Client: The target is a nuclear transport factor 2 family protein from Roseobacteraceae, possibly just one domain of it: MEQRTEVVYRYIRALNESDLNTISDLFSDTVVALDPVGTKRIDGRAALLEFFKNGPFTRSIHAELEGQVRLAGNSAAFAFIAHSDGKEMHIIDVFEFDEHNQIAKLLAYWSNANVVNLD

The starting nanobody, numbered sequentially along its chain, is: QVQLQESGGGLVQAGGSLRLSCAASGSTVRGRTVTWYRQAPGKQREWVATMFRYGYLLYASSVEGRFTLSRDNAKNTVYLQMNSLKPEDTAVYYCNLFQNFKQYWGQGTQVTVSS

Computed backbone of the complex, before any changes:
């Protein structure tokens, strides 16, 4: 359980450092990511790494957790704010873990309603 | 106006200890994410440890068990206690504070570990 909390903090650090190696280490090779839920599905670690490399990590990201990581069952849920390119995004992620405590599913909750332009 | 001053570096024998300080002005360390990085000559800057704004502590695997973060709110200072130092820990250590989606850096303090 506490190991899963550490995974979330390692993920937040990886976002702040554009650290693809850490992303690769944290996610299962068969991960399914919905980012955002209802819009985009990414299947597999390789596709997820390309997603980060060609999208979020083309710009500096400044991410901060809002409150504690919530653990339940095989999952962790957490809120964070990501700032990039003059925009502030308010996101809730849910990670579902496999038996090796790698992230097997990522559910990212956000939409245009959760984006604030900062000038 | 946010300024960070690292101190506490120096020359120490392998196996020794040092405590680095990161003193802040123009901001408070309480409620802020503070990160230590290090950079050895000819190498990329390396993440060392982070104290997250809500108090969670995360360490690089190379220093876990040897380095400890702490904070003194009255002195507005974050500390990095470095024990069991090794020659590979030799680097300039930088403190970073994250506030309002900006990063602030100190000028660094040199740590040199002799064998």
């Amino acid at each position: 359980m506490e190991q899963r909390t550490e995974v979330v903090y390692r993920y937040i650090r990886a976002l702040n450092e554009s650290d693809l190696n850490t992303i690769s280490d944290l996610f299962s090779d068969t991960v399914v990511a919905l980012d955002p839920v209802g819009t985009k599905r990414i299947d597999g670690r390789a596709a997820l790494l390309e997603f980060f490399k060609n999208g979020p990590f083309t710009r500096s990201i400044h991410a901060e957790l809002e409150g504690q990581v919530r653990l339940a069952g095989n999952s962790a849920a957490f809120a964070f704010i990501a700032h990039s390119d003059g925009k502030e995004m308010h996101i809730i992620d849910v990670f579902e873990f496999d038996e090796h405590n790698q992230i097997a599913k990522l559910l990212a909750y956000w939409s245009n309603a959760n984006v604030v332009n900062l000038d | 106006q946010v300024q960070l001053q690292e101190s506490g570096g120096g020359l120490v024998q392998a196996g020794g200890s040092l405590r680095l300080s990161c003193a802040a002005s123009g901001s408070t360390v309480r409620g802020r994410t503070v990160t230590w990085y290090r950079q050895a000559p000819g190498k990329q800057r390396e993440w060392v440890a982070t104290m997250f704004r809500y108090g969670y502590l995360l360490y690089a695997s190379s220093v876990e068990g040897r380095f400890t973060l702490s904070r003194d709110n009255a002195k507005n200072t974050v500390y990095l206690q470095m024990n069991s130092l090794k020659p590979e820990d030799t680097a300039v250590y930088y403190c970073n504070l994250f506030q309002n989606f900006k990063q602030y850096w100190g000028q660094g303090t040199q740590v040199t570990v002799s064998s």

Consultant: Every structure and outcome here is a computed prediction, with no experiment to confirm it.

Client: Is Phe52Trp, in the binder's CDR2, likely to hurt the interaction?

Consultant: Yes, it is predicted to hurt badly. In the template, our best design so far, Phe52 rests against the target's helical Tyr9. The mutant has no reliable pose, perhaps because the larger indole does not fit there.

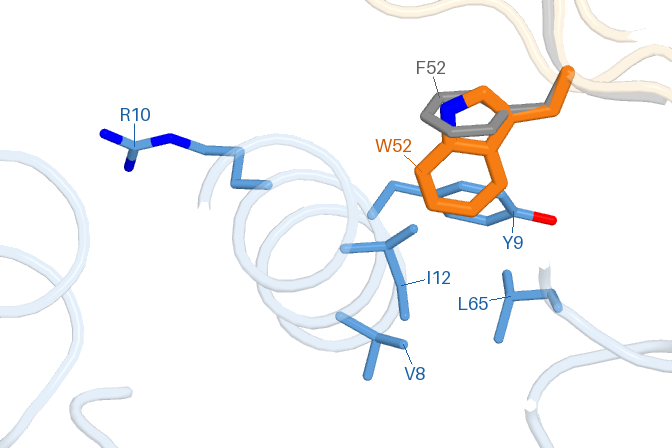
Phe52Trp overlaid on the template's pose near target Tyr9 and Ile12, with the old side chain gray, the new one orange and target residues blue. Dashes in these pictures mark polar contacts in a single prediction; the discussion ignores those that don't recur across predictions.

Client: Does Tyr54Trp, in the same loop, bind less or more avidly than the template?

Consultant: Less avidly, by prediction. Tyr54 lies along the target's Leu65, Glu66 and Gly67 and hydrogen-bonds to the Gly67 backbone. Tryptophan leaves the placement uncertain, so extra bulk may be unwelcome here.

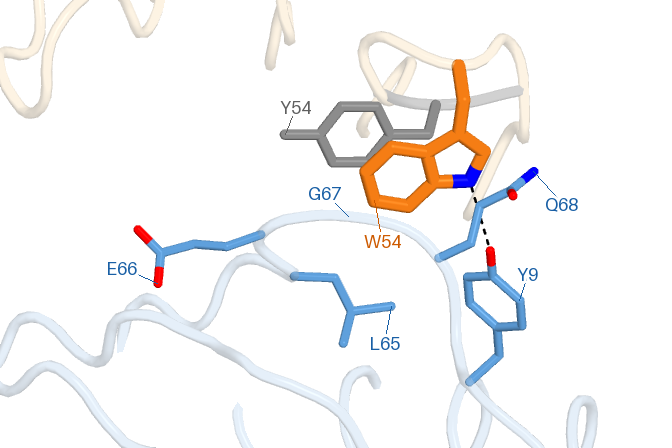
Tyr54Trp beside target Leu65, Glu66 and Gly67.

Client: Is Leu58Tyr an upgrade?

Consultant: No, a large predicted downgrade. This CDR2 leucine nestles among Glu6, Tyr9, Arg10 and Arg13 on the target's helix. No convincing complex emerges with tyrosine, whose long, rigid ring plausibly crowds that spot.

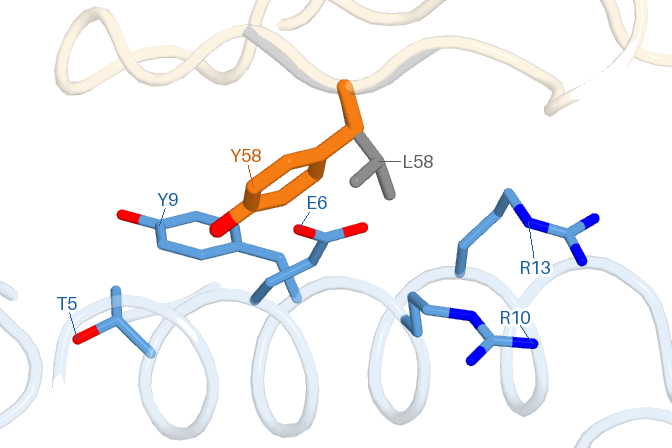
Leu58Tyr overlaid on the template's pose near target Glu6, Tyr9, Arg10 and Arg13.

Client: Can Phe52Val out-bind the template?

Consultant: No, it is expected to fall far short. Valine is still hydrophobic but may be too short to replace the ring's contact with target Tyr9, and its pose is unreliable. Both a larger and a smaller residue now fare poorly, suggesting a close fit.

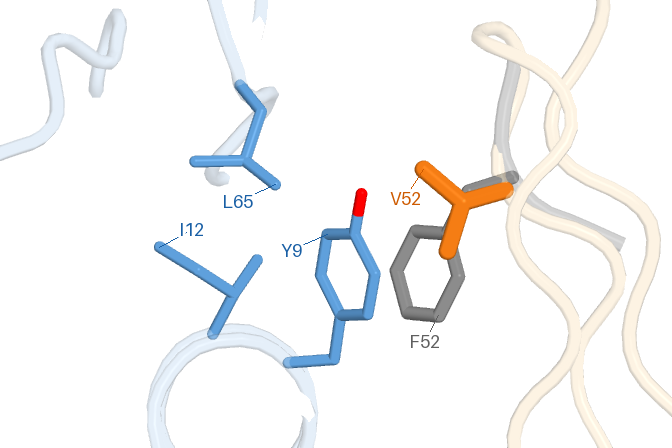
Phe52Val near target Tyr9, Ile12 and Leu65.

Client: Good or bad for binding: Tyr54Lys?

Consultant: Very bad, as modelled. The tyrosine's contacts with target Leu65 through Gly67 give way to an uncertain pose. One might expect target Glu66 to welcome a positive charge, but a long, flexible side chain seems a poor match.

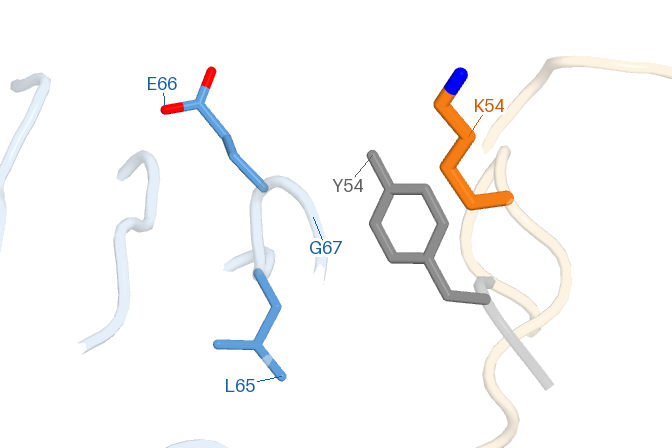
Tyr54Lys beside target Leu65, Glu66 and Gly67.

Client: Is Arg53Asn, also in CDR2, likely to weaken the interaction?

Consultant: No, predicted binding stays about the same. Arg53's salt bridge to Glu64, on a target strand, becomes a hydrogen bond, and binder Tyr56 picks up contact with target Glu6. A neutral polar partner may be enough for that glutamate. With no clear gain, the template keeps arginine.

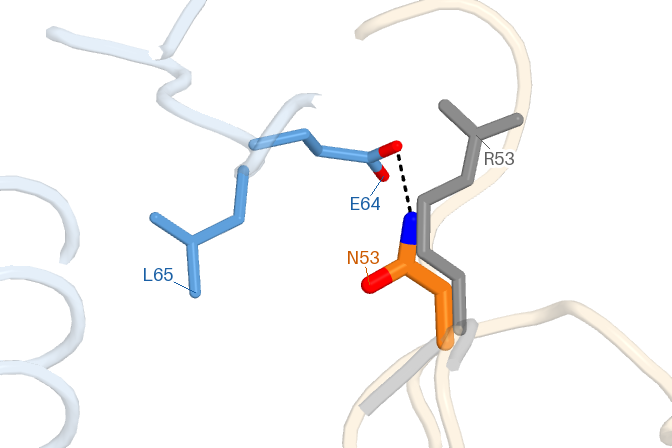
Arg53Asn beside target Glu64 and Leu65.

Client: In CDR3, does Phe98Tyr bind less or more avidly?

Consultant: Less avidly, the prediction says. Phe98 leans on His62 in a target strand, and the mutant has no dependable pose. The added hydroxyl might lack room or a partner, but the contacts do not settle it.

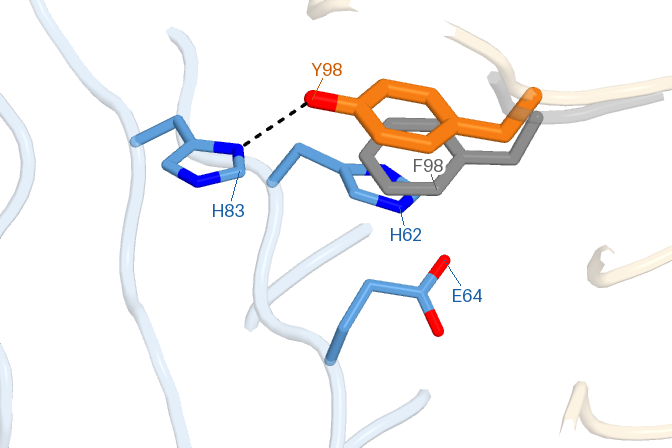
Phe98Tyr near target His62, Glu64 and His83.

Client: Is Tyr56Phe, back in CDR2, an upgrade?

Consultant: No, a steep computed downgrade. Tyr56 sits against Thr5 and Tyr9 on the target's helix, and without its hydroxyl the binder cannot be placed with confidence. No hydrogen bond is seen for that hydroxyl, so the size of the loss is unexplained.

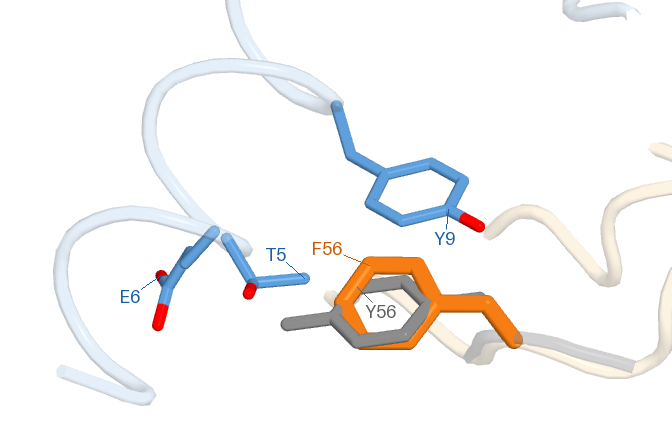
Tyr56Phe overlaid on the template's pose near target Thr5, Glu6 and Tyr9.

Client: Can Tyr56Leu beat the template?

Consultant: No, it trails far behind in predicted binding. Leucine gives up both ring and hydroxyl beside target Thr5 and Tyr9, and no trustworthy pose results. Hydrophobicity alone appears insufficient.

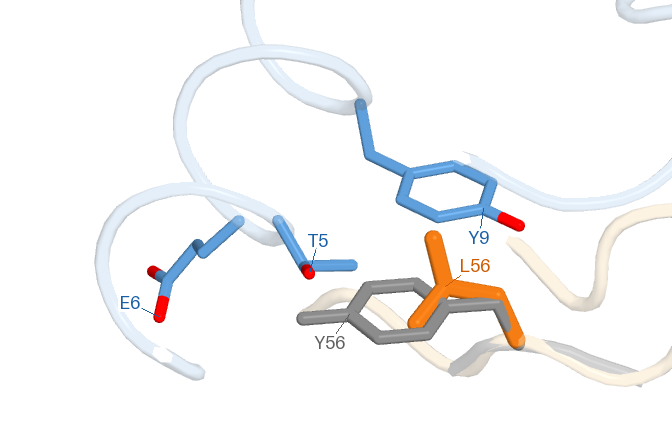
Tyr56Leu overlaid on the template's pose near target Thr5, Glu6 and Tyr9.

Client: Good or bad for binding: Tyr54Asn?

Consultant: Good, by prediction. Position 54 gives up its contacts with target Leu65, Glu66 and Gly67, including the backbone hydrogen bond, and hydrogen-bonds to target Tyr9 instead. A short polar group seems to suit this site better than tyrosine, tryptophan or lysine, even though it touches less of the target. This mutant becomes the template.

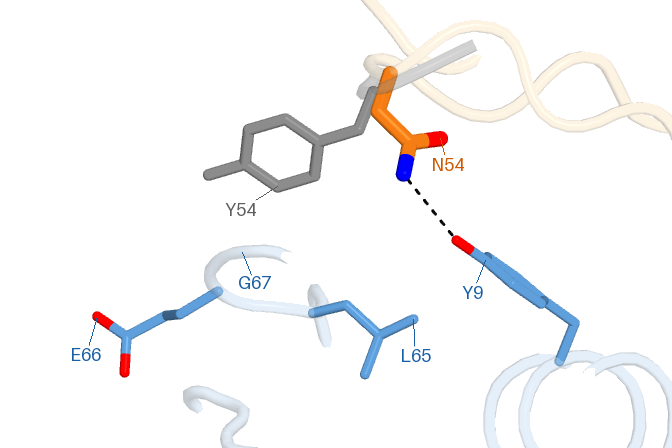
Tyr54Asn among target Tyr9, Leu65, Glu66 and Gly67.

Client: With Asn54 in place, is Tyr56Phe likely to hurt?

Consultant: Yes, it is still expected to hurt. This time there is a pose: the ring keeps target Tyr9 but trades Thr5 for Glu6, while binder Arg53 settles against target Glu64. Perhaps a wholly nonpolar ring is less comfortable beside acidic Glu6.

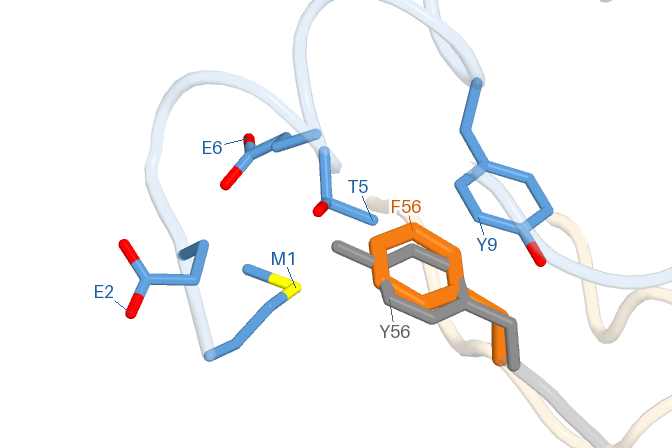
Tyr56Phe near target Thr5, Glu6 and Tyr9.

Client: Does Arg53Pro bind less or more avidly than the template?

Consultant: Far less avidly, as computed. Arg53 now makes both the salt bridge to target Glu64 and a hydrogen bond to the target's Leu65 backbone. The proline mutant has no credible pose. Unlike asparagine, proline cannot donate a hydrogen bond, and it may also distort CDR2.

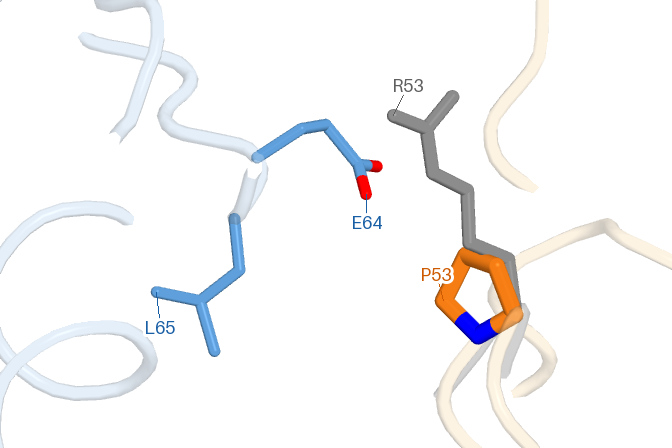
Arg53Pro overlaid on the template's pose beside target Glu64 and Leu65.

Client: Is Tyr56His an upgrade?

Consultant: No, a predicted downgrade. Histidine keeps target Tyr9, exchanges Thr5 for Met1 and hydrogen-bonds to Glu6. Elsewhere, binder Gln103 gains a hydrogen bond to target His62, and the binder's own Glu64 moves away from the like charge of target Glu6, but binder Leu58 loses touch with Glu6. New hydrogen bonds need not mean a better interface. Every replacement for Tyr56 fares worse, so its size and polar tip may matter together.

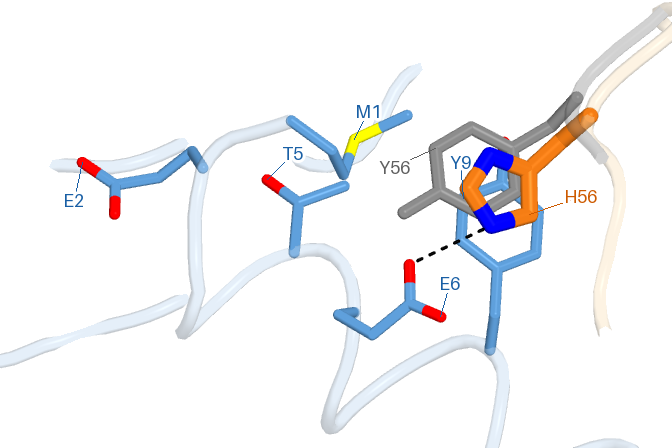
Tyr56His near target Met1, Thr5, Glu6 and Tyr9.

Client: Can Phe101Glu, in CDR3, out-bind the template?

Consultant: No, it is predicted to fall well short. Phe101 covers the target's His62, Ile81 and His83, whereas the mutant has no reliable placement. Glutamate removes that packing and brings negative charge toward target Glu64 and Glu88, which probably repel it.

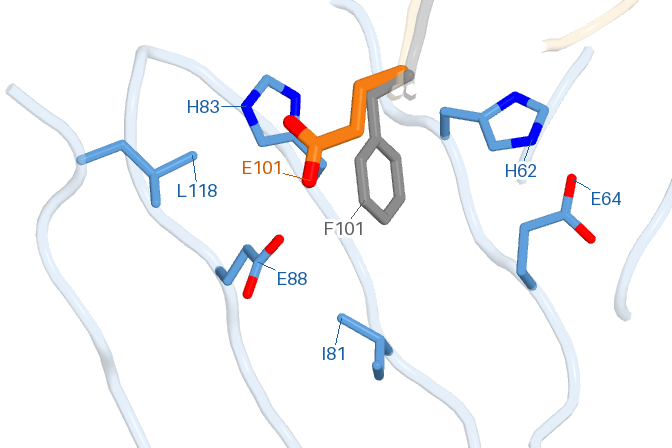
Phe101Glu overlaid on the template's pose near target His62, Glu64, Ile81, His83 and Glu88.

Client: Good or bad for binding: Asn54Thr?

Consultant: Neither, as modelled. Threonine keeps the hydrogen bond to target Tyr9, supporting the idea that a small polar side chain is what counts here. The template retains asparagine.

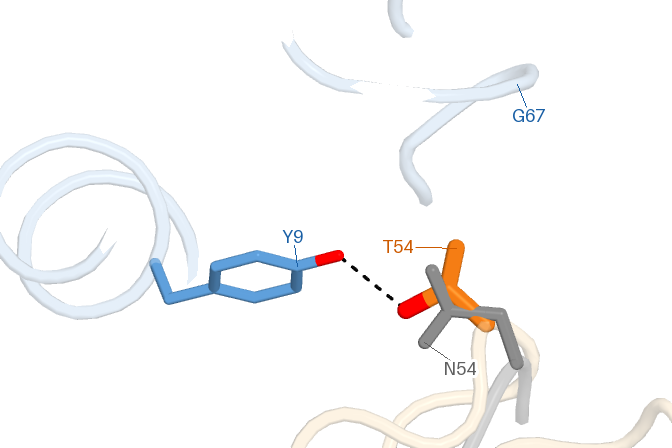
Asn54Thr near target Tyr9 and Gly67.

Client: Is Phe52Ser likely to hurt the interaction?

Consultant: Yes, the expected loss is large. Serine offers little surface to replace the ring against target Tyr9, and the pose becomes uncertain. Together with tryptophan and valine, it suggests that phenylalanine's particular size and shape suit this spot.

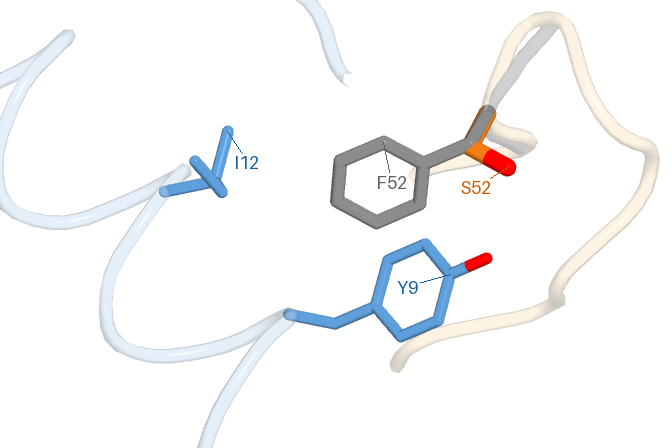
Phe52Ser overlaid on the template's pose near target Tyr9 and Ile12.

Client: Does Gln103Lys, in CDR3, bind less or more avidly?

Consultant: More avidly, by prediction. Gln103 has no consistent contact with the target. Lysine reaches the target's helix, forming a salt bridge with Glu17 and a hydrogen bond to the Asn16 backbone, so it plausibly puts an idle position to work on an acidic patch. Binder Arg53 and Tyr56 also gain packing against target Glu64 and Glu6, respectively, and the binder's Glu64 no longer sits close to target Glu6. Lys103 joins Asn54 in the template.

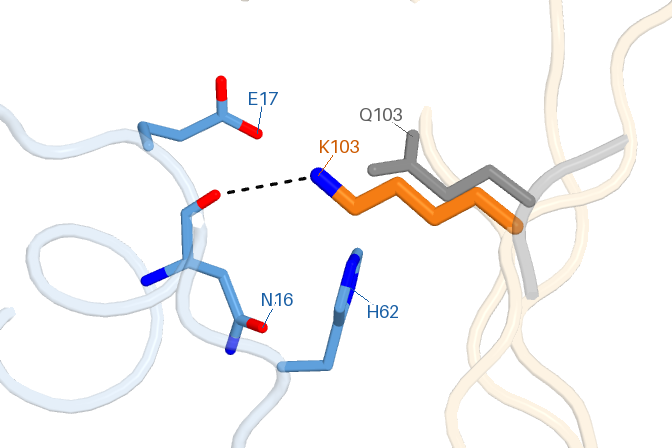
Gln103Lys near target Asn16, Glu17 and His62.

Client: Is Phe101Arg an upgrade?

Consultant: Yes, a predicted upgrade, and it is kept. Phe101 touches target His62, Glu64, Ile81 and His83; arginine instead lies against Glu88 and Leu118 and forms a salt bridge with Glu88. Binder Phe98 takes up contact with target His83, and Thr33 in CDR1 hydrogen-bonds to target Glu64. The packing just gained by Arg53 and Tyr56 disappears, as does Lys103's salt bridge. Given how glutamate fares here, charge complementarity is a likely reason for the net gain.

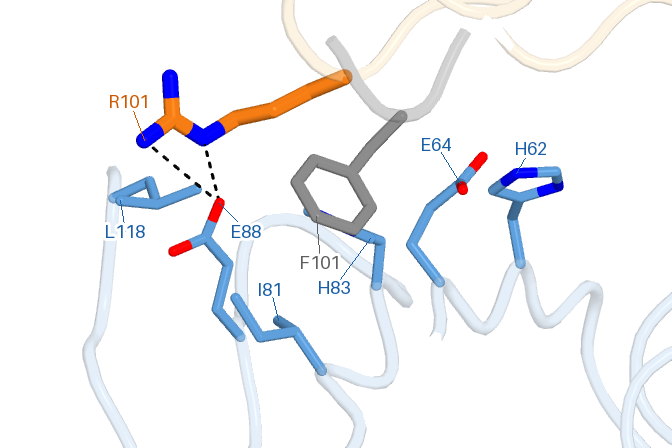
Phe101Arg near target His62, Ile81, His83, Glu88 and Leu118.

Client: Which design is best overall?

Consultant: The one carrying Tyr54Asn, Gln103Lys and Phe101Arg, with a confidently modelled interface and far better predicted binding than the start: QVQLQESGGGLVQAGGSLRLSCAASGSTVRGRTVTWYRQAPGKQREWVATMFRNGYLLYASSVEGRFTLSRDNAKNTVYLQMNSLKPEDTAVYYCNLFQNRKKYWGQGTQVTVSS

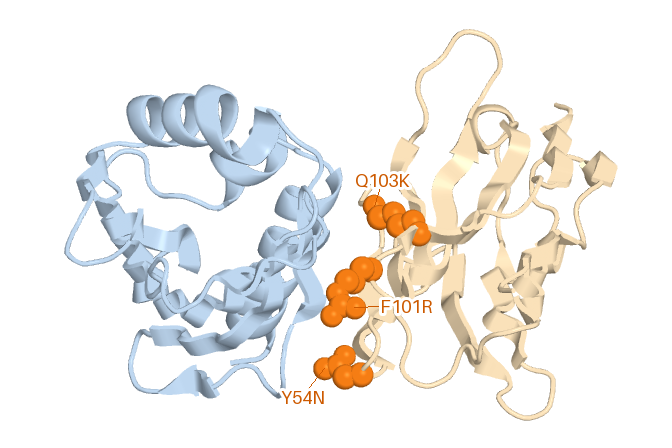
The final complex, with the target pale blue, the binder pale orange and the side chains that differ from the start as orange spheres.

Client: What does this target want from a binder?

Consultant: The predictions favor a close fit around the target's Tyr9 helix, supplied by CDR2: phenylalanine at 52, tyrosine at 56, leucine at 58, and a small hydrogen-bonding residue, asparagine or threonine, at 54. Framework Tyr37 and Trp47 also contact target Glu17 and Arg13, respectively, though neither is tested by a change.

On the target's strands, they favor a hydrogen-bond donor at binder 53, arginine or asparagine, for Glu64; phenylalanine at 98 against His62 and His83; and arginine at 101 for Glu88. Lysine is favored at 103, though it ends up against target His62, so its benefit may not depend on the Glu17 salt bridge.

They disfavor resizing Phe52, enlarging Leu58, replacing Tyr56, adding a hydroxyl to Phe98, long or bulky side chains at 54, proline at 53 and negative charge at 101.